User: The target is a ribonuclease R winged-helix domain-containing protein from the DPANN group.

Target sequence: MIKEADNLRKNILKIIQKNANPISTQDISTELQKPWHSIQTRCLRLQIENKITGFRVGRINLWQAK

Starting antibody Fv, numbered sequentially along each chain: VH: QVQLVQSGAEVKKPGASVKVSCKASGYTFTKYAISWVRQAPGQGIEWMGWINADSGSANYAQKVQGRVTMTTDRSTSTAYMDLRSLRSDDTAVYYCARGEEYDDDGLYDYGGMDVWGQGTTVTVSS VL: DVVMTQSPLSLPVTLGQPASISCRSSQSLPEEILRLIRNWFQQRPGQSPRRLIYKASNRASGVPDRFSGSGSGTDFTLKISRVEAEDVGFYYCMQRLGWRATFGGGTKVEIK

Backbone model:
């Protein structure tokens, strides 16, 4: 098994990149059937790497490709 | 006092370029995004693009994609908008506006355009 | 692409009377997101735009309480309870989603 943690990160990035509009941590979690915190942590790391940008709208975290 | 002060009016011929500056003061420049819009005479407001003032990453409206470059200079707290291959229908007042605040949680708070520059008139005529 | 449909385009009013401006977003989003991304701007003659209302109903600093915002779903409204002479100008709704902003076509408010 190679890079199963990297597979989740890769799938998160694919979903974000395919959406024209920002997508929420909750929506990604629902689509991938993975825990909210697992998605959120990876989104924050992807933002540090300058691959996505995060926006807070009330209690909702939205992610958008660069 | 939070301020955005823009460069002065420009008169250009078709095919030329224009670079408008937007100097920020009274706040931490890298903590907020900058948006650019324009308003043709007698027309509404048209969004042109958005730039992350920290990273310099920019996103542009489709109508101007390929002709516009937005940059920042952190050392002078100044944003720039460079529009190339000017046409007569680029005649407008160009505004910068302070965008979303980047918070300590690593996210931009939704809001935006709370402070506007005074506008820069760009006239493109033969 | 998102379209913000604003009405009316022109709104002549009598001083001291109420005014109401409507805006509709073409974008379907969860209600809690739509509420929070709604903005209203005022542009007085010869001036830069200024923010009046953000997050649907919050007045920006220095905006008189005669201005109010409301909305439901993709529809939202700016109200001026008693129009004053200084309220003449253009009004724009705006929706911001991610880094993209979309403005309505504008409403000209003028005194009869």

Expert: All structures and changes in binding discussed here are computed, not measured.

User: How does the first trial, VH S57N + VH L107Y + VL L97S, affect the bound state?

Expert: It is predicted to be destabilised. VH L107 rests against target G54, R56, N61 and W63, VL L97 against target N21 and P22, and VH S57 grazes target K66. Disturbed leucine packing may be responsible, but the variant cannot be placed reliably and no replacement is isolated.

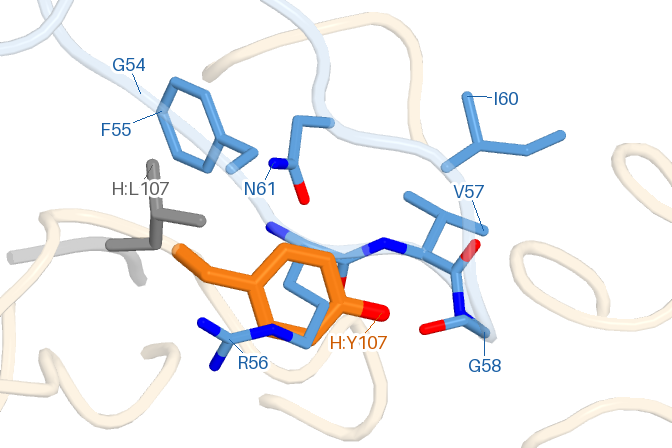
VH L107Y laid onto the earlier pose, with the old side chain gray, the new one orange and target residues, including G54, R56 and N61, blue. Here and below, any dashes link polar atoms that lie close in one sampled model; the discussion ignores those that don't recur across predictions.

User: After VH D109A, does the antibody bind more or less avidly?

Expert: Less avidly, the prediction suggests. The aspartate only brushes target R56, but its negative charge may complement that arginine. The variant's pose is uncertain.

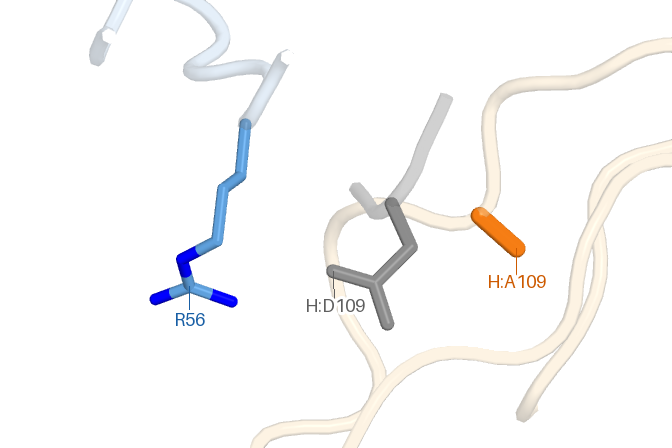
VH D109A laid onto the earlier pose, beside target R56.

User: Is VH G106D worse at binding than the current lead?

Expert: Yes, it is modelled as worse. The glycine's backbone hydrogen-bonds to target Q47, and a side chain may crowd or reshape this spot, though no dependable pose confirms that.

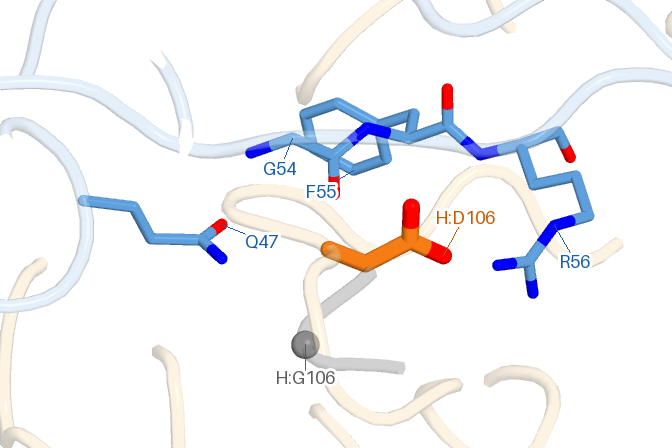
VH G106D laid onto the earlier pose, near target Q47 and R56.

User: Does VH A53T + VH D109E + VL L34Q make it stick better?

Expert: Yes, predicted binding improves, and this becomes the current lead. VH E109 forms a salt bridge with target R56, plausibly because glutamate reaches farther than aspartate. VH E100 also gains packing on target F55, and VL W99 a hydrogen bond to target A65's backbone. The other replaced positions make no consistent contact before or after, but could contribute indirectly.

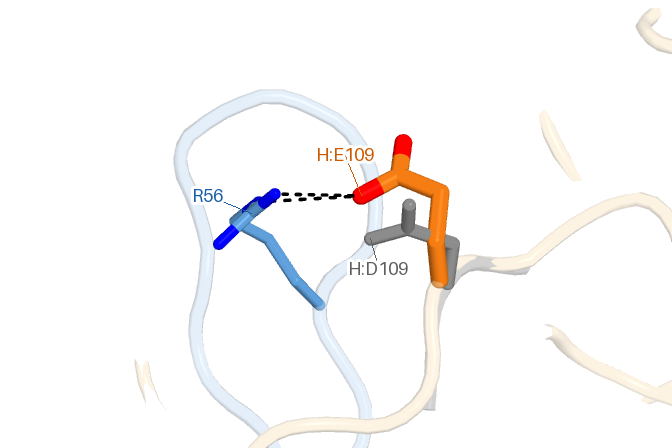
VH D109E beside target R56.

User: Is binding enhanced by VH Y108W + VH Y110Q + VL G98E?

Expert: No, it is predicted to fall sharply, with no reliable pose. The tyrosines pair their backbones with target G54 and R56 while covering target T53, F55 and V57. VL G98 lies close to target P22, F55 and Q64. Altered ring packing or a crowded glutamate could each be costly.

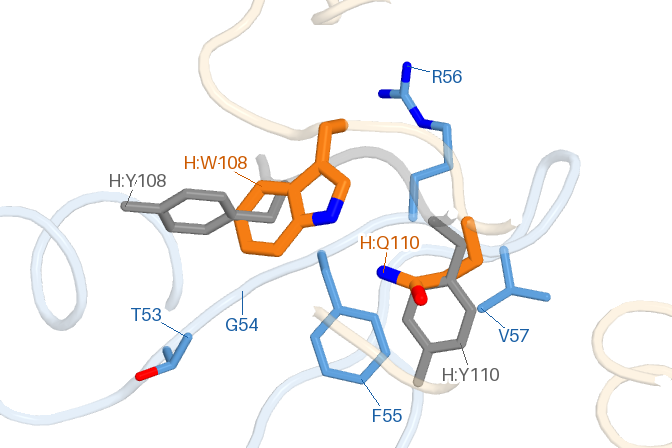
VH Y108W + VH Y110Q along target T53 to V57.

User: Does VL I37T show higher affinity than the current lead?

Expert: No, computed affinity is comparable, so it is not kept. A glancing contact with target V57 disappears, as does VH E100's packing on target F55, while VL I33 gains target L62. These shifts may offset each other.

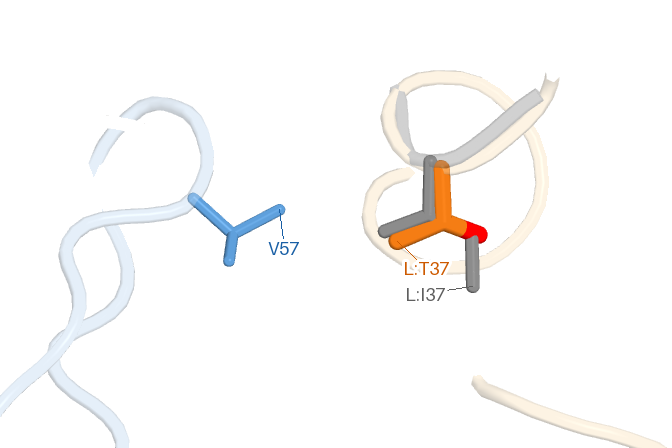
VL I37T near target V57.

User: What does VH S55K + VH S57R + VH Y108I do to the bound state?

Expert: It is predicted to be greatly destabilised. The serines only skim target N50 and K66, whereas VH Y108 lies against target T53 and F55. Losing the ring or adding positive charge near target K66 might hurt, but the new contacts are unresolved.

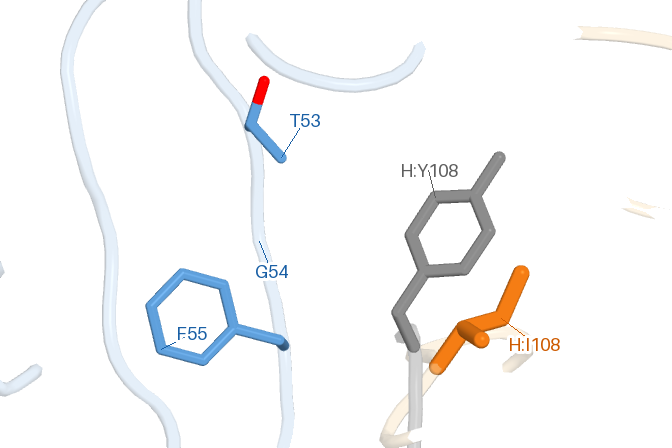
VH Y108I beside target T53, G54 and F55.

User: Is binding more or less avid after VH D105G?

Expert: Far less avid, by prediction, and the pose is uncertain. Glycine removes a salt bridge to target R56 and may also loosen CDR-H3.

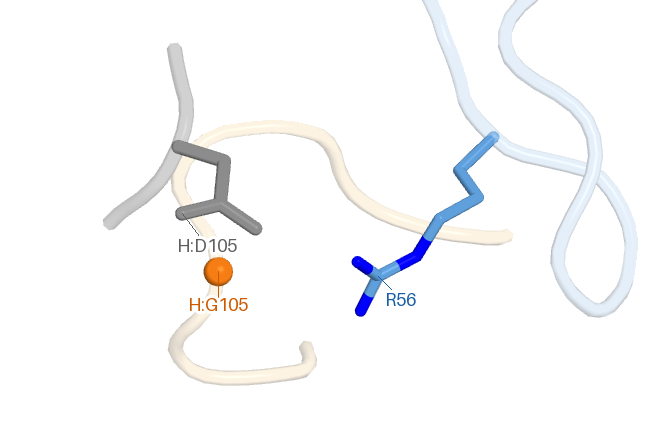
VH D105G beside target R56.

User: Is VL I33V worse than the current lead?

Expert: Yes, modelled binding is far worse. The isoleucine meets target I60, which the shorter valine may fail to reach, although this variant yields no trustworthy pose.

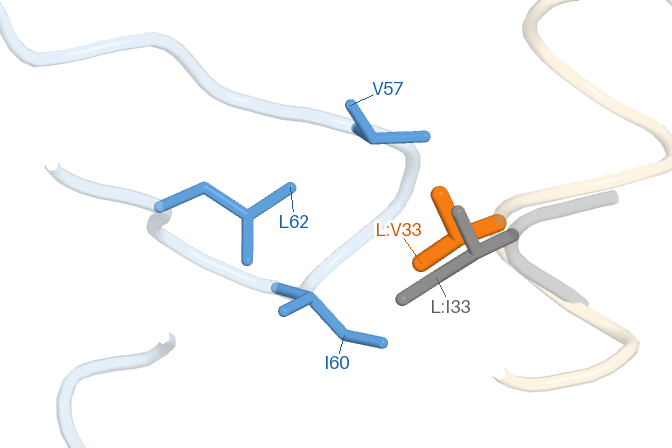
VL I33V near target V57, I60 and L62.

User: Does VH Y102S help the antibody stick?

Expert: Yes, predicted binding improves, and it is carried forward. The tyrosine grazes target Q47, while serine makes no lasting contact. The backbone hydrogen bond to target Q47 shifts from VH G106 to VH D105, perhaps as the loop resettles. However, VH E109's salt bridge and VH E100's packing are lost, so the contacts do not readily explain the gain.

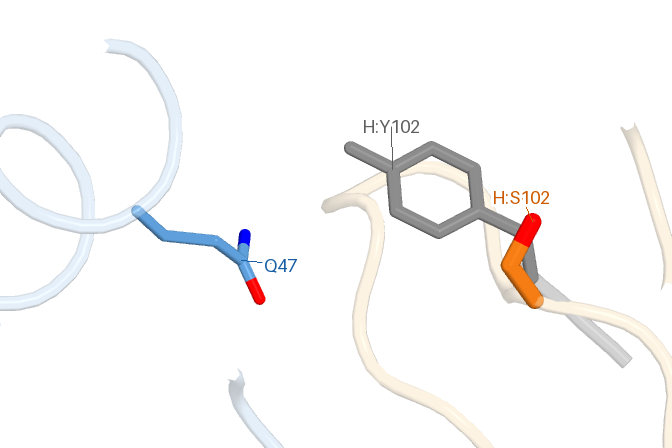
VH Y102S near target Q47.

User: Does VL I33L enhance binding?

Expert: No, computed binding is essentially unaltered, so isoleucine stays. Leucine keeps target I60 and adds V57, while salt bridges form from VH E109 to target R56 and VL E32 to target R59. An equally large hydrophobic side chain seems sufficient, with no evident benefit from the extra contacts.

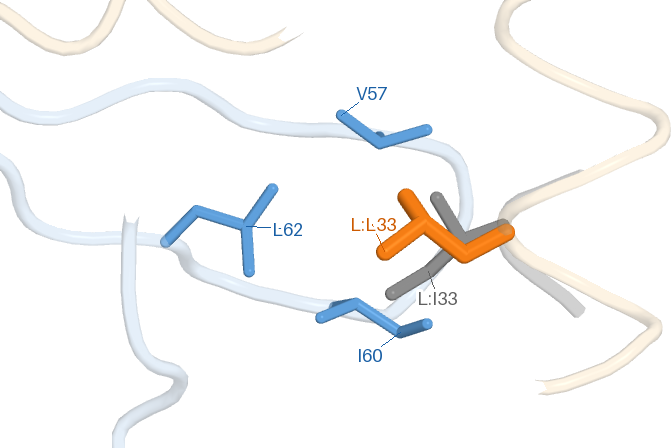
VL I33L near target V57, I60 and L62.

User: Does VL R38L + VL W99Y raise affinity over the current lead?

Expert: Yes, predicted affinity rises, and both are kept. Like tryptophan, VL Y99 engages target F55, Q64 and A65. It loses hydrogen bonds to the Q64 side chain and A65 backbone, but gains them to target T53 and the Q64 backbone, and now packs against T53 and A65. VL I33 and I37 also settle onto target V57. Tyrosine's hydroxyl may suit this partly polar patch, but VL R38L could help indirectly, despite lacking steady target contact before or after.

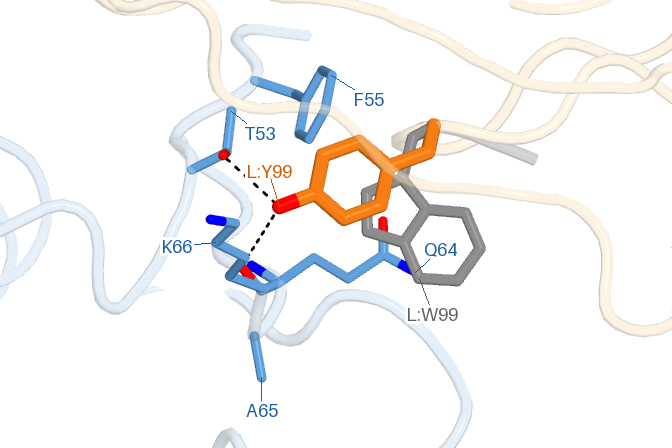
VL W99Y among target T53, F55, Q64 and A65.

User: How does VL I33V affect the bound state in this new background?

Expert: It is strongly destabilised in the prediction. Valine retains target V57 but loses I60, which both isoleucine and leucine reach, suggesting that contact matters. VH W50 also loses target T53, and VL Y99 its hydrogen bond to target Q64's backbone.

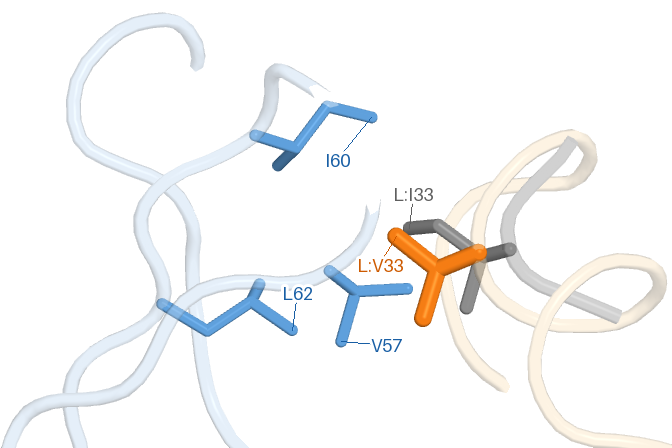
VL I33V beside target V57, I60 and L62.

User: After VH G99S + VH Y108L, is binding more or less avid?

Expert: It is expected to be much less avid. Leucine preserves the backbone pairing and the contact with target F55, but loses T53. VH D105's salt bridge to target R56 also goes, though VH E100 regains target F55. Neither residue at VH 99 holds the target, but serine could reshape the loop, so the cause is unsettled.

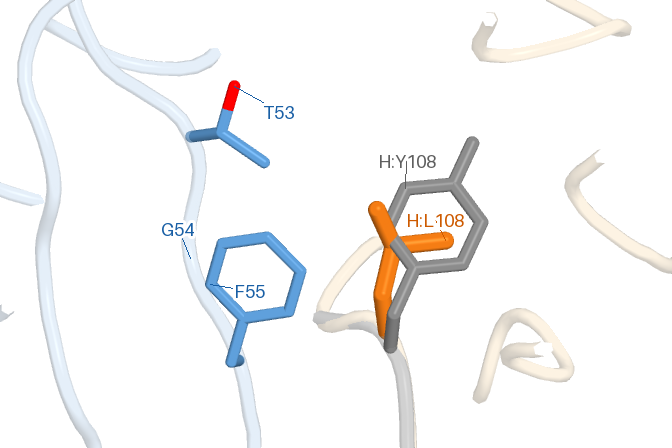
VH Y108L beside target T53, G54 and F55.

User: Does VL L36E bind worse than the current lead?

Expert: Yes, by prediction. Both side chains touch target V57, but a charged group probably suits that hydrophobic neighbour poorly. VH W50's contact with target T53 and VL Y99's bond to target Q64's backbone also disappear.

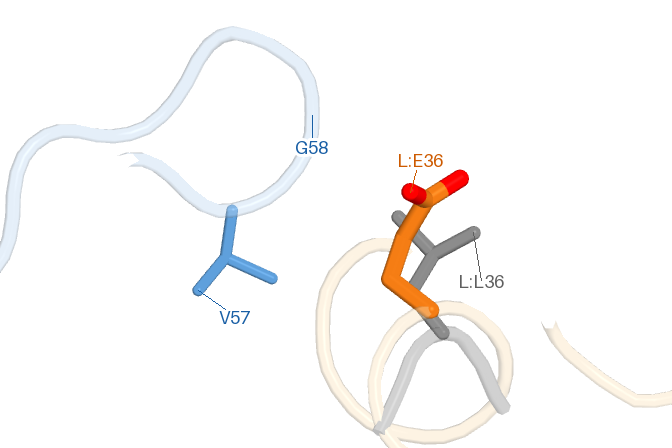
VL L36E near target V57 and G58.

User: Does VH Y108L + VH Y110M + VL L36E make it stick better?

Expert: No, predicted binding is far worse. Backbone pairing survives, methionine covers target F55, R56 and V57, and glutamate still touches V57. But VH L108 and W50 miss target T53, and VL I37 loses target V57. Backbone bonds alone appear insufficient.

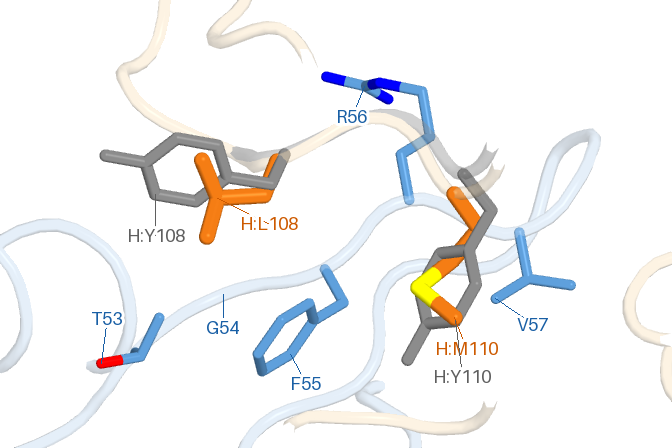
VH Y108L + VH Y110M along target T53 to V57.

User: Which design is best overall?

Expert: The one carrying VH A53T + Y102S + D109E and VL L34Q + R38L + W99Y. It is predicted to bind far better than the start, with a confidently modelled interface.

Its sequence: VH: QVQLVQSGAEVKKPGASVKVSCKASGYTFTKYAISWVRQAPGQGIEWMGWINTDSGSANYAQKVQGRVTMTTDRSTSTAYMDLRSLRSDDTAVYYCARGEESDDDGLYEYGGMDVWGQGTTVTVSS VL: DVVMTQSPLSLPVTLGQPASISCRSSQSLPEEIQRLILNWFQQRPGQSPRRLIYKASNRASGVPDRFSGSGSGTDFTLKISRVEAEDVGFYYCMQRLGYRATFGGGTKVEIK

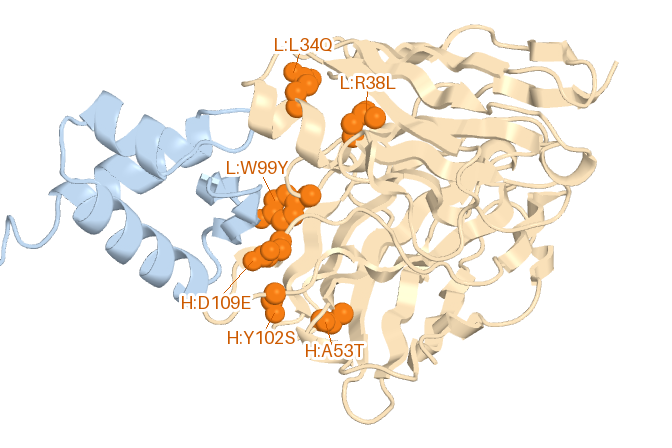
The final complex, with the target pale blue, the binder pale orange and side chains that differ from the start as orange spheres.

User: What does this target want from a binder?

Expert: The predictions favor CDR-H3 backbone pairing with target G54 and R56, supported by leucine at VH 107 and tyrosines at VH 108 and 110, although those three are only replaced in combinations. They also favor acidic side chains at VH 103, 105 and 109 around target R56.

In VL, they favor isoleucine or leucine at 33 to reach target I60, leucine at 36 against target V57, and tyrosine at 99, introduced alongside VL L38, against target T53, F55 and Q64. At the interface's edge, serine fares better than tyrosine at VH 102.

They argue against removing the acids at VH 105 or 109, putting aspartate at VH 106, shortening VL I33, placing an acid at VL 36, and combinations that replace VH Y108.